Engineering an Antibody Fv Against a Bacterial Glutaredoxin

The target was glutaredoxin from a Spirochaetota bacterium.

Target sequence: MEQSTFDINEITYYKSKICPKCIPASRFLKKLKEDYPGVKVNEVEILFHMKVVKEAGIHSIPVIEAAGKRFYKAPTREEFLPLIGIKA

Starting Fv, with heavy chain (HC) and light chain (LC) each numbered sequentially: VH: QVQLQESGPGLVKPSETLSLTCTVSGYSISSDVSWGWIRQPPGKGLEWIGSIYSGESTYYNPSLKTRVTISVDTSKNQFSLKLSSVTAADTAVYYCARGQLEEYDGEEVSTGAFGIWGQGTMVTVSS VL: QSALTQPPSASGSPGQSVTISCTGTSSYLFPFNFVSWYQQHPGKAPKLMIYEVSNRPSGVPDRFSGSKSGNTASLTVSGLQAEDEADYYCSSVVSGGNWVFGGGTKLTVL

This is the structural model for those sequences.
Amino acid sequence: MEQSTFDINEITYYKSKICPKCIPASRFLKKLKEDYPGVKVNEVEILFHMKVVKEAGIHSIPVIEAAGKRFYKAPTREEFLPLIGIKA
Amino acid sequence: QVQLQESGPGLVKPSETLSLTCTVSGYSISSDVSWGWIRQPPGKGLEWIGSIYSGESTYYNPSLKTRVTISVDTSKNQFSLKLSSVTAADTAVYYCARGQLEEYDGEEVSTGAFGIWGQGTMVTVSS
Amino acid sequence: QSALTQPPSASGSPGQSVTISCTGTSSYLFPFNFVSWYQQHPGKAPKLMIYEVSNRPSGVPDRFSGSKSGNTASLTVSGLQAEDEADYYCSSVVSGGNWVFGGGTKLTVL
């Protein structure tokens, strides 16, 4: 059964290069993109995007956001894949 | 054991270029971590000059950006500071530093702090 | 206006506790969790005492502690010893990837 590309929601990932806690979230997203090549992640380096960060109400990192839901650490695939339109 | 040592001329004439080298031992300069330069004028506080990450991305204090260059020489395990068009205001002790690291899942990542410092070298700008 | 404000001096007697404040303006990088503290003895390089608000690097005694509330970070030195007499600097990373230091606090042990 082929996955539908029109079901894939956009992912926004708020992070920084000076964020050790971001490593698990970054690895989760890297693996996700390897397993599902249609996945698109918009990365936001918070150090250089303060207006966007403030407007989004981000007050800690990492944050992975999809379909209006925010995760403050690497989510499980079970909870995340449905949010981006991929059957688990 | 990681050690950092600054070297370079202690006296620089006004309008010339200040050039310093930080020699790193016990750790690879090629590592994906941060390396920085900080200075301290006599009797005054600390001022960040700039940092370089993994030999590619450089970040400079906006007040110095037009005059500063930080570079890496991986063959000598060194990184360097050049500050052009110096004046008496550039007289200071100059420190090199490596970012404080944390390990996550076997990966070392720089924090926003400077964990290891050189001993500092005094540079005087004078005719 | 200074980006990070520290009192110019602080003092305490041996065995007591002292707290040094570091107050940022509203223009600081979100979140204020990039706060670090450095100790500097005369003629010596700074030494990192606290990073990410409250973390101690290996080898820093636990009588040094850090905290943050609102727009103010604090370094607390308990069980004061003569060797704690030094200058103390807070630091943070602000918008645009710019590192800033506070003006420093001279801690005197009476």

All structures, and all verdicts on whether binding rose, fell or held, were computed rather than measured.

The first mutant combined LC F30Q and LC G96I. LC Phe30 had no stable contact with the target, while LC Gly96 made a backbone-to-backbone hydrogen bond with target Leu47. With these swaps in the binder, predicted affinity fell sharply. LC Gln30 also made no stable contact. LC Ile96 lay against target Leu47, Phe48 and Met50, but the hydrogen bond was gone, as was the contact of LC Ser95 with Met50. A branched side chain may have kept the backbones apart. The starting design remained the incumbent.

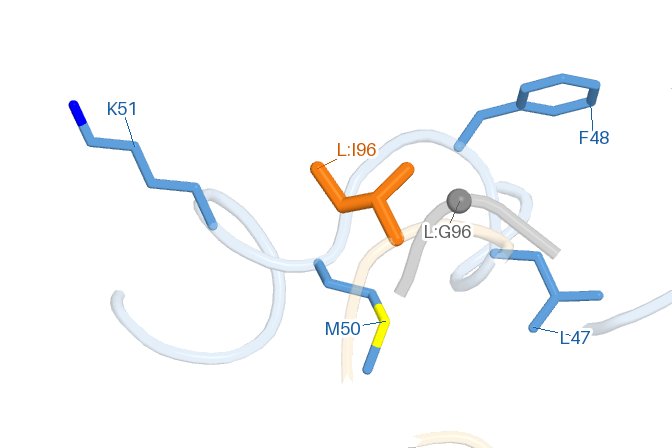
LC G96I beside target Leu47, Phe48, Met50 and Lys51, with the old side chain in gray, the new in orange and target residues in blue. Only one of the repeated predictions is pictured each time, with dashes for its possible hydrogen bonds; a bond that most other predictions lack is treated as absent in the text.

The next mutant carried HC Y104T and LC P31L. HC Tyr104, in CDR-H3, rested on target Pro20, Lys21, Ile23 and Pro24, and LC Pro31 grazed target His59. The computed effect on binding was favorable, and this mutant became the incumbent. HC Thr104 gave up Lys21 but kept the other contacts and hydrogen-bonded to the backbone of Pro20. LC Leu31 still only grazed His59, yet nearby LC Tyr28 gained contact with target Ile58 and His59. Either the new bond or a resettled CDR-L1 could have been responsible.

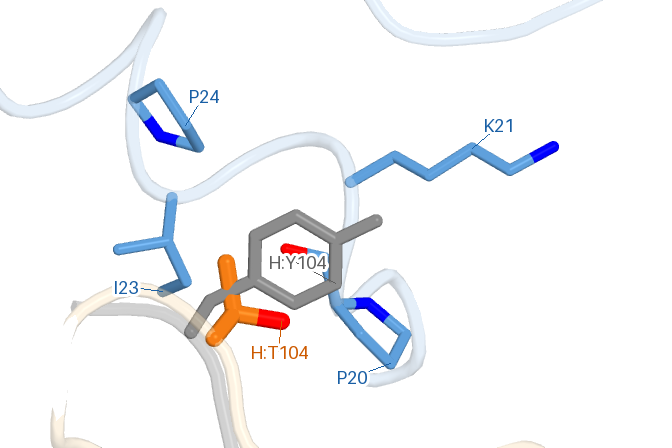
HC Y104T with target Pro20, Lys21, Ile23 and Pro24.

HC E56V, LC L31K and LC F32L followed. HC Glu56 had no lasting contact and LC Leu31 brushed target His59, whereas LC Phe32 nestled among target Ile46, Val53, Ile58, His59, Ser60 and Ile61. On this prediction, the swaps weakened binding, and they were dropped. Contacts at HC 56 and LC 31 were unchanged, but LC Leu32 reached only His59 and Ser60, and LC Tyr28 slipped off Ile58 and His59. Leucine was probably too small for the largely hydrophobic site that the ring had filled.

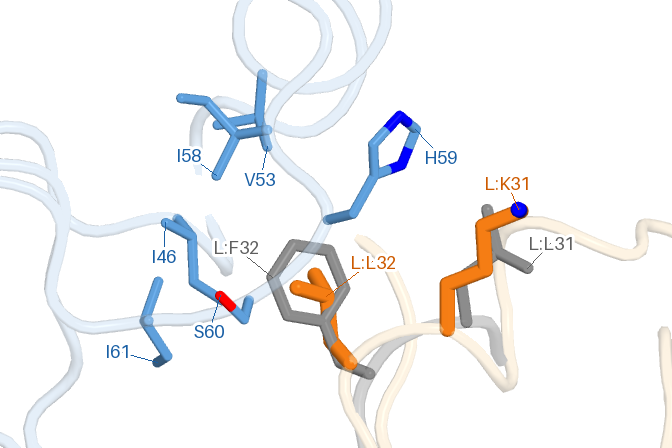
LC F32L and LC L31K with target Ile46, Val53, Ile58, His59, Ser60 and Ile61.

Another mutant joined HC T104V, LC F34L and LC G97S. HC Thr104 had its bond to target Pro20, LC Phe34 covered target Ile18, Ile46 and Leu47, and LC Gly97 skimmed Leu47 and Phe48. The result was a worse binder in the model, so the incumbent stood. Valine resembles threonine without the hydroxyl, and HC Val104 lost the bond along with the Pro24 contact. LC Leu34 retained only Ile18, while LC Ser97 met Phe48. HC Asp105 and LC Tyr28 also lost hydrogen bonds, so the cost may have been spread over several loops.

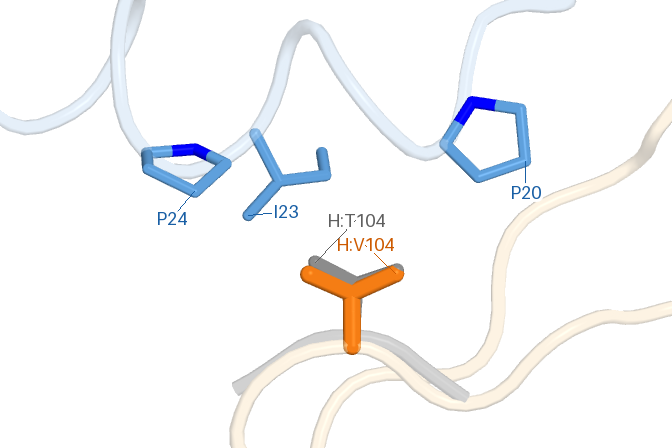
HC T104V with target Pro20, Ile23 and Pro24.

LC V93P and LC N98R both altered CDR-L3, where LC Val93 leaned on target Leu47 and LC Asn98 had no regular partner. Together they raised predicted affinity, giving a new incumbent. LC Pro93 still touched Leu47, LC Arg98 found no partner, and LC Phe34 lost its contact with Leu47. These contacts did not explain the gain, although proline may have stiffened the loop in a useful shape.

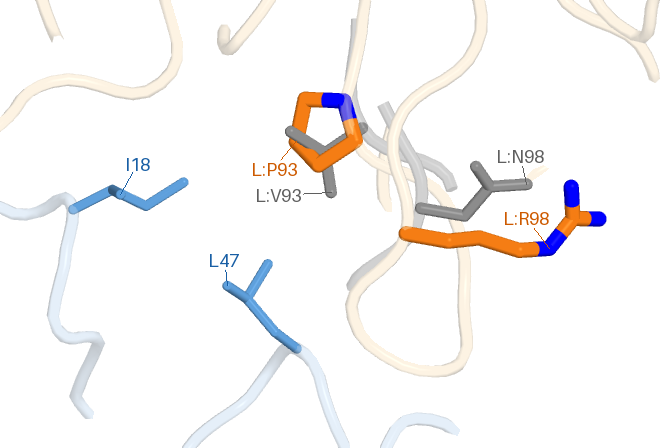
LC V93P and LC N98R with target Ile18 and Leu47.

HC E102K and LC S95K replaced a glutamate lying on target Pro20 and a serine lying on target Met50. When both lysines went in, modelled affinity dropped steeply, and neither was kept. HC Lys102 still met Pro20, but LC Lys95 hardly reached Met50. HC Thr104 lost its hydrogen bond and its contact with target Pro24, and LC Tyr28 left target Ile58. Added positive charge plausibly suited this surface poorly, since the target carries Lys17, Lys21 and Arg27 around Pro20.

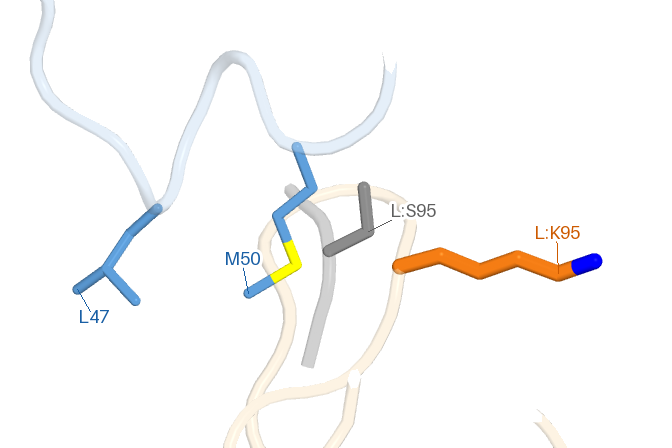
LC S95K with target Leu47 and Met50.

HC S57K was then paired with HC V109S. HC Ser57 just brushed target Lys17, and HC Val109 sat on target Pro20 and Ile23. The predicted effect was roughly neutral, leaving the incumbent in place. HC Lys57 made no stable contact, and HC Ser109 only skimmed target Cys19, Pro20 and Ile23. However, HC Glu107 now met Ile23 and HC Thr111 met Pro20, so neighbors may have covered what the valine left exposed.

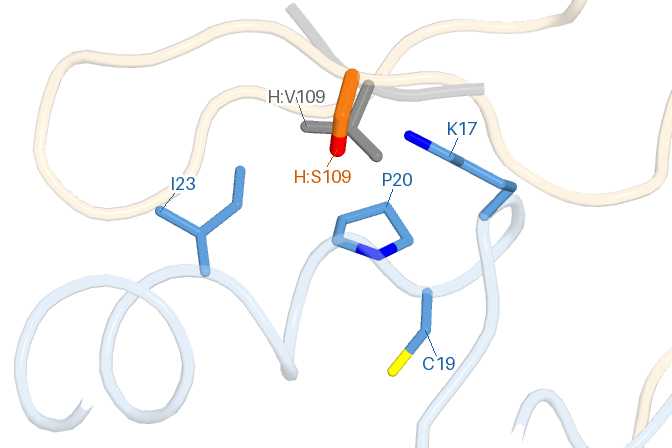
HC V109S with target Lys17, Cys19, Pro20 and Ile23.

The following mutant had HC G112D and LC F34L. HC Gly112 lay at the edge of target Ile18, and LC Phe34 pressed on Ile18 and Ile46. The prediction was for much weaker binding, and the pair was discarded. HC Asp112 pressed on Ile18, while LC Leu34 merely grazed target Leu47. LC Leu31 gained target Lys54, but LC Tyr28 lost its hold on target Val53 and Ile58. Placing a carboxylate against Ile18 while removing its aromatic partner was probably costly.

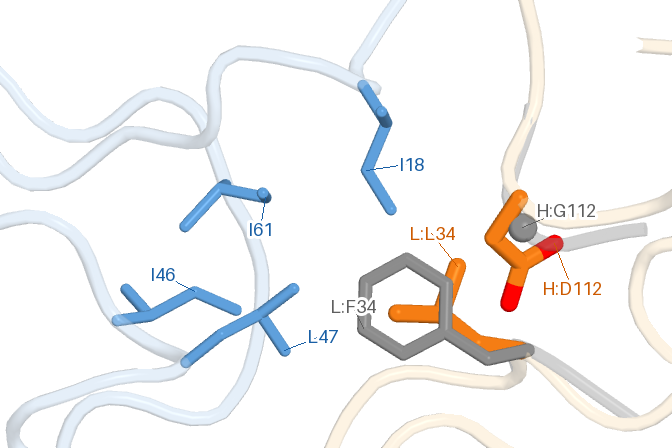
LC F34L and HC G112D with target Ile18, Ile46, Leu47 and Ile61.

HC S110D came with LC G96F. HC Ser110 lightly touched the target from Lys17 to Pro20, and LC Gly96 held its backbone bond to target Leu47. This was a far worse binder by computation, and it was set aside. HC Asp110 lay on hydrophobic Ile18 of the target, and HC Thr104 lost its hydrogen bond. LC Phe96 forfeited the Leu47 bond for only glancing contacts. As with isoleucine, the likely lesson was that this position had little room for a bulky side chain.

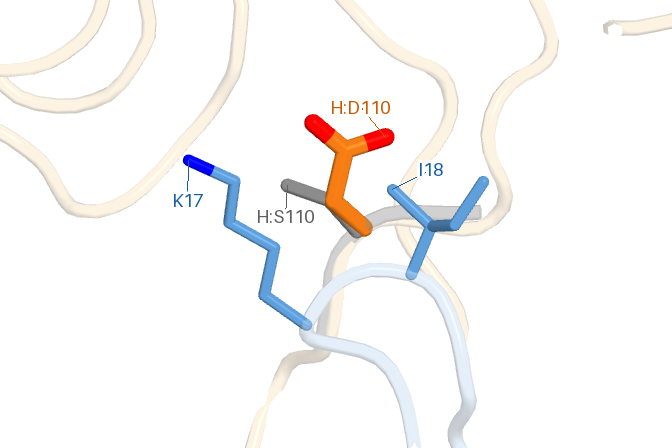
HC S110D with target Lys17 and Ile18.

HC V109W and LC F32H changed the valine on target Pro20 and Ile23 and the phenylalanine in the site between target Ile46 and Ile61. They greatly lowered predicted affinity and were not retained. HC Trp109 spread across target Lys17 to Pro20 as well as Ile23, and bonded to the Lys17 backbone. LC His32, however, kept only Ile46. CDR-L1 appeared to shift, with LC Tyr28 leaving target Val53 and Ile58 for Lys51, and LC Ser27 bonding to target Lys54. A smaller, polar ring probably anchored the loop poorly, though the tryptophan may have shared the blame.

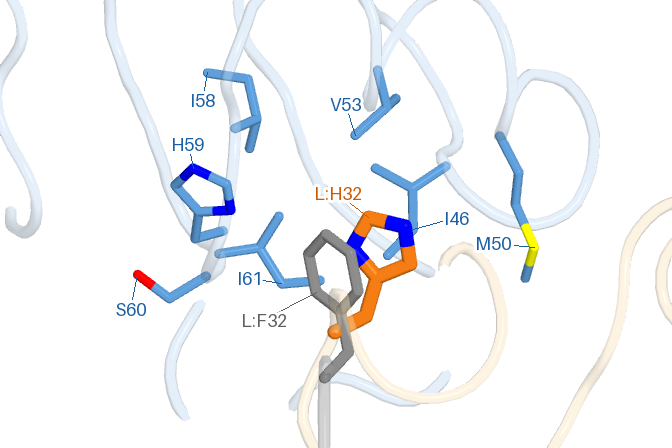
LC F32H with target Ile46, Met50, Val53, Ile58, His59, Ser60 and Ile61.

Next came HC D105W and HC S110Q. HC Asp105 formed a salt bridge and a backbone hydrogen bond with target Arg27, while HC Ser110 skimmed the target loop around Ile18. With these swaps, predicted affinity held about level, and the incumbent stayed. HC Trp105 lost the salt bridge, kept the backbone bond and covered target Ile23 and Pro24. HC Thr104 gave up those residues and its bond to Pro20, and HC Gln110 settled on Ile18. New packing apparently offset the lost polar interactions.

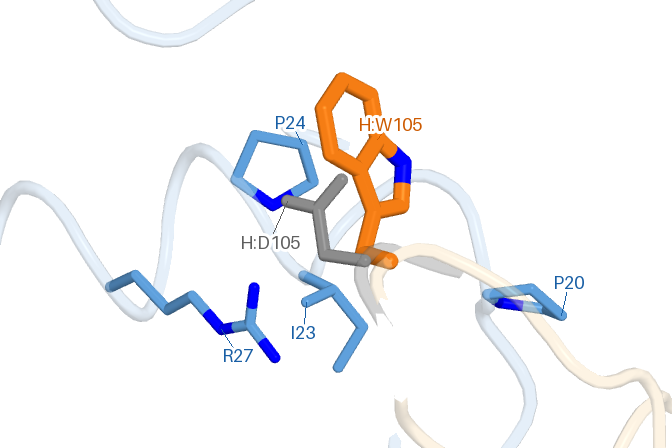
HC D105W with target Pro20, Ile23, Pro24 and Arg27.

HC Y59R, LC Y28W and LC G96I were tried together. HC Tyr59 rested on target Phe48, and LC Gly96 bonded to target Leu47. LC Tyr28 lay along target Met50, Val53, Lys54, Ile58 and His59, hydrogen-bonding to His59 and the Ile58 backbone. The modelled effect was strongly unfavorable, so the incumbent was unchanged. HC Arg59 still reached Phe48, but LC Trp28, bulkier and without a hydroxyl, kept only Met50. LC Ile96 again lacked the backbone bond. Both light-chain losses probably mattered.

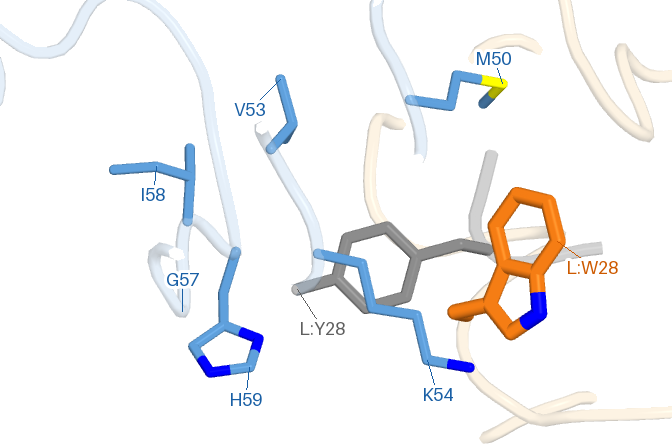
LC Y28W with target Met50, Val53, Lys54, Gly57, Ile58 and His59.

HC E107Y, HC V109A and LC S95N replaced, respectively, a salt bridge to target Arg27, a valine on target Pro20 and Ile23, and a serine on target Met50. On this prediction, binding was little different, and the swaps were not adopted. HC Tyr107 lay against Ile23 and Arg27 and hydrogen-bonded to the arginine, although HC Asp105 lost its backbone bond there. HC Ala109 and LC Asn95 preserved their predecessors' contacts. Tyrosine seemed able to stand in for the charge pair.

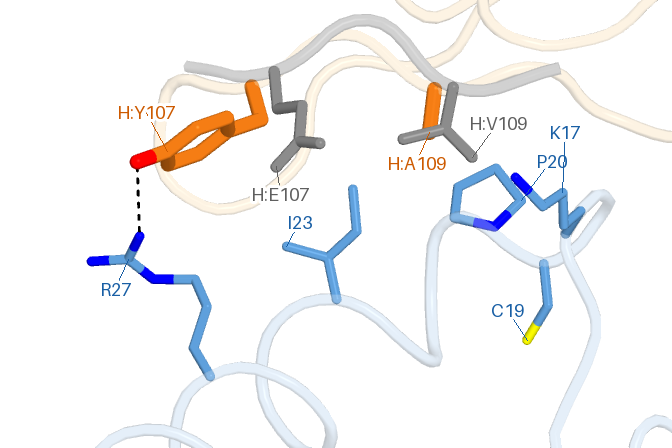
HC V109A and HC E107Y with target Lys17, Cys19, Pro20, Ile23 and Arg27.

A further mutant combined HC Y53D, HC S110Q and LC W99Y. HC Tyr53 lay on target Lys17 and Ile18, HC Ser110 skimmed the same loop, and LC Trp99 touched Ile18. This was a better predicted binder, and it became the incumbent. HC Asp53 formed a salt bridge with Lys17. HC Gln110 and LC Pro93 closed on Ile18, the latter leaving target Leu47, while LC Tyr99 barely reached Ile18. HC Thr104 lost its hydrogen bond, which was evidently dispensable here. The salt bridge was a plausible source of the gain, but no swap was tested alone.

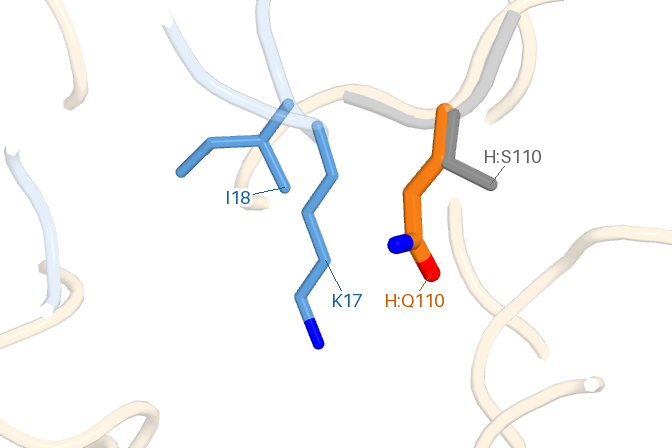
HC S110Q with target Lys17 and Ile18.

HC Q110T and LC Y28T shortened the glutamine on target Ile18 and the tyrosine spanning target Met50, Val53, Lys54 and Ile58. They lowered computed affinity and were dropped. HC Thr110 made only light contacts, LC Thr28 made no stable ones, and LC Leu29 came off Met50. HC Thr104 regained its bond to target Pro20, but this did not compensate. Threonine was probably too short to replace the tyrosine's ring and hydroxyl.

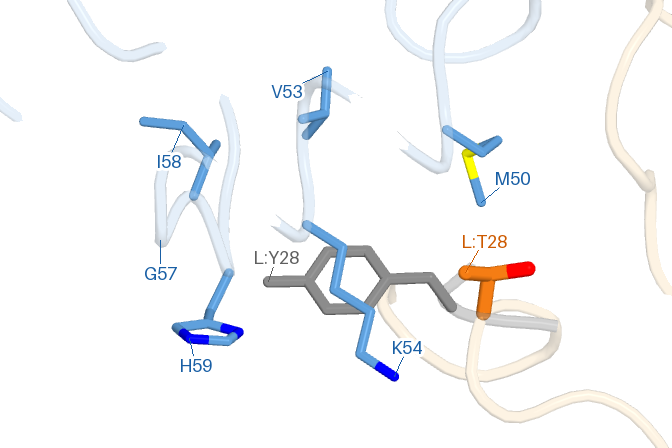
LC Y28T with target Met50, Val53, Lys54, Gly57, Ile58 and His59.

HC E102R, HC T104Y and HC Q110D all fell within CDR-H3. HC Glu102 touched target Pro20, HC Thr104 touched Pro20 and Ile23, and HC Gln110 touched Ile18. With all three in the binder, predicted affinity fell far below the incumbent's. HC Arg102 and HC Asp110 kept the same partners, and HC Tyr104 recovered target Lys21 and Pro24, but LC Tyr28 lost target Val53 and Ile58. The local contacts explained little. Charge was a possible cause, since a basic residue at HC 102 and aspartate at HC 110 had each accompanied a large predicted loss before.

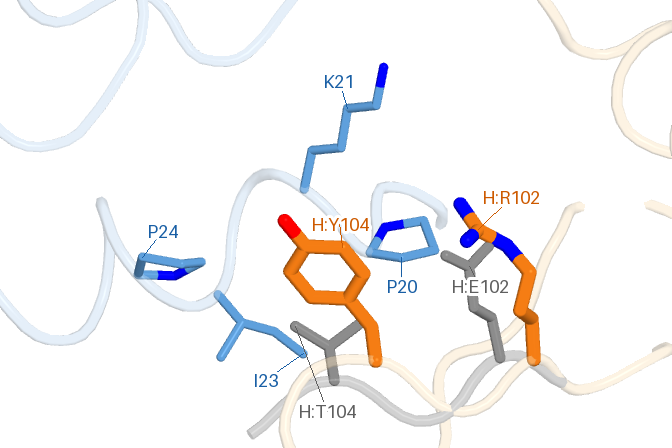
HC T104Y and HC E102R with target Pro20, Lys21, Ile23 and Pro24.

The best design therefore carried HC Y53D, Y104T and S110Q with LC P31L, V93P, N98R and W99Y. It was predicted to bind far better than the starting Fv, with a confidently modelled interface.

Final sequence: VH: QVQLQESGPGLVKPSETLSLTCTVSGYSISSDVSWGWIRQPPGKGLEWIGSIDSGESTYYNPSLKTRVTISVDTSKNQFSLKLSSVTAADTAVYYCARGQLEETDGEEVQTGAFGIWGQGTMVTVSS VL: QSALTQPPSASGSPGQSVTISCTGTSSYLFLFNFVSWYQQHPGKAPKLMIYEVSNRPSGVPDRFSGSKSGNTASLTVSGLQAEDEADYYCSSPVSGGRYVFGGGTKLTVL

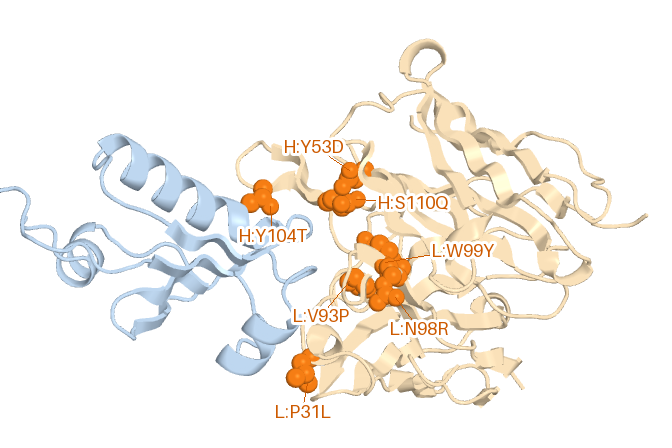
The final complex, with the target in pale blue, the binder in pale orange and side chains that differ from the start as orange spheres.

Although every swap was judged in company, the predictions favored a consistent light-chain arrangement: tyrosine at LC 28 reaching the target's Ile58 backbone, phenylalanine at LC 32 among target Ile46, Val53, Ile58 and Ile61, phenylalanine at LC 34 over target Ile18 and Ile46, and glycine at LC 96 bonding to the target's Leu47 backbone. Every mutant that altered one of these lost predicted affinity.

On the heavy chain, the predictions favored aspartate at HC 53 opposite target Lys17, threonine at HC 104 on target Pro20 and Ile23, and uncharged glutamine at HC 110 on target Ile18. Around target Arg27 they tolerated an aromatic residue in place of the acid at either HC 105 or HC 107, and they allowed small residues at HC 109. They disfavored mutants with bulk at LC 96, positive charge at HC 102, or a carboxylate against the target's Ile18.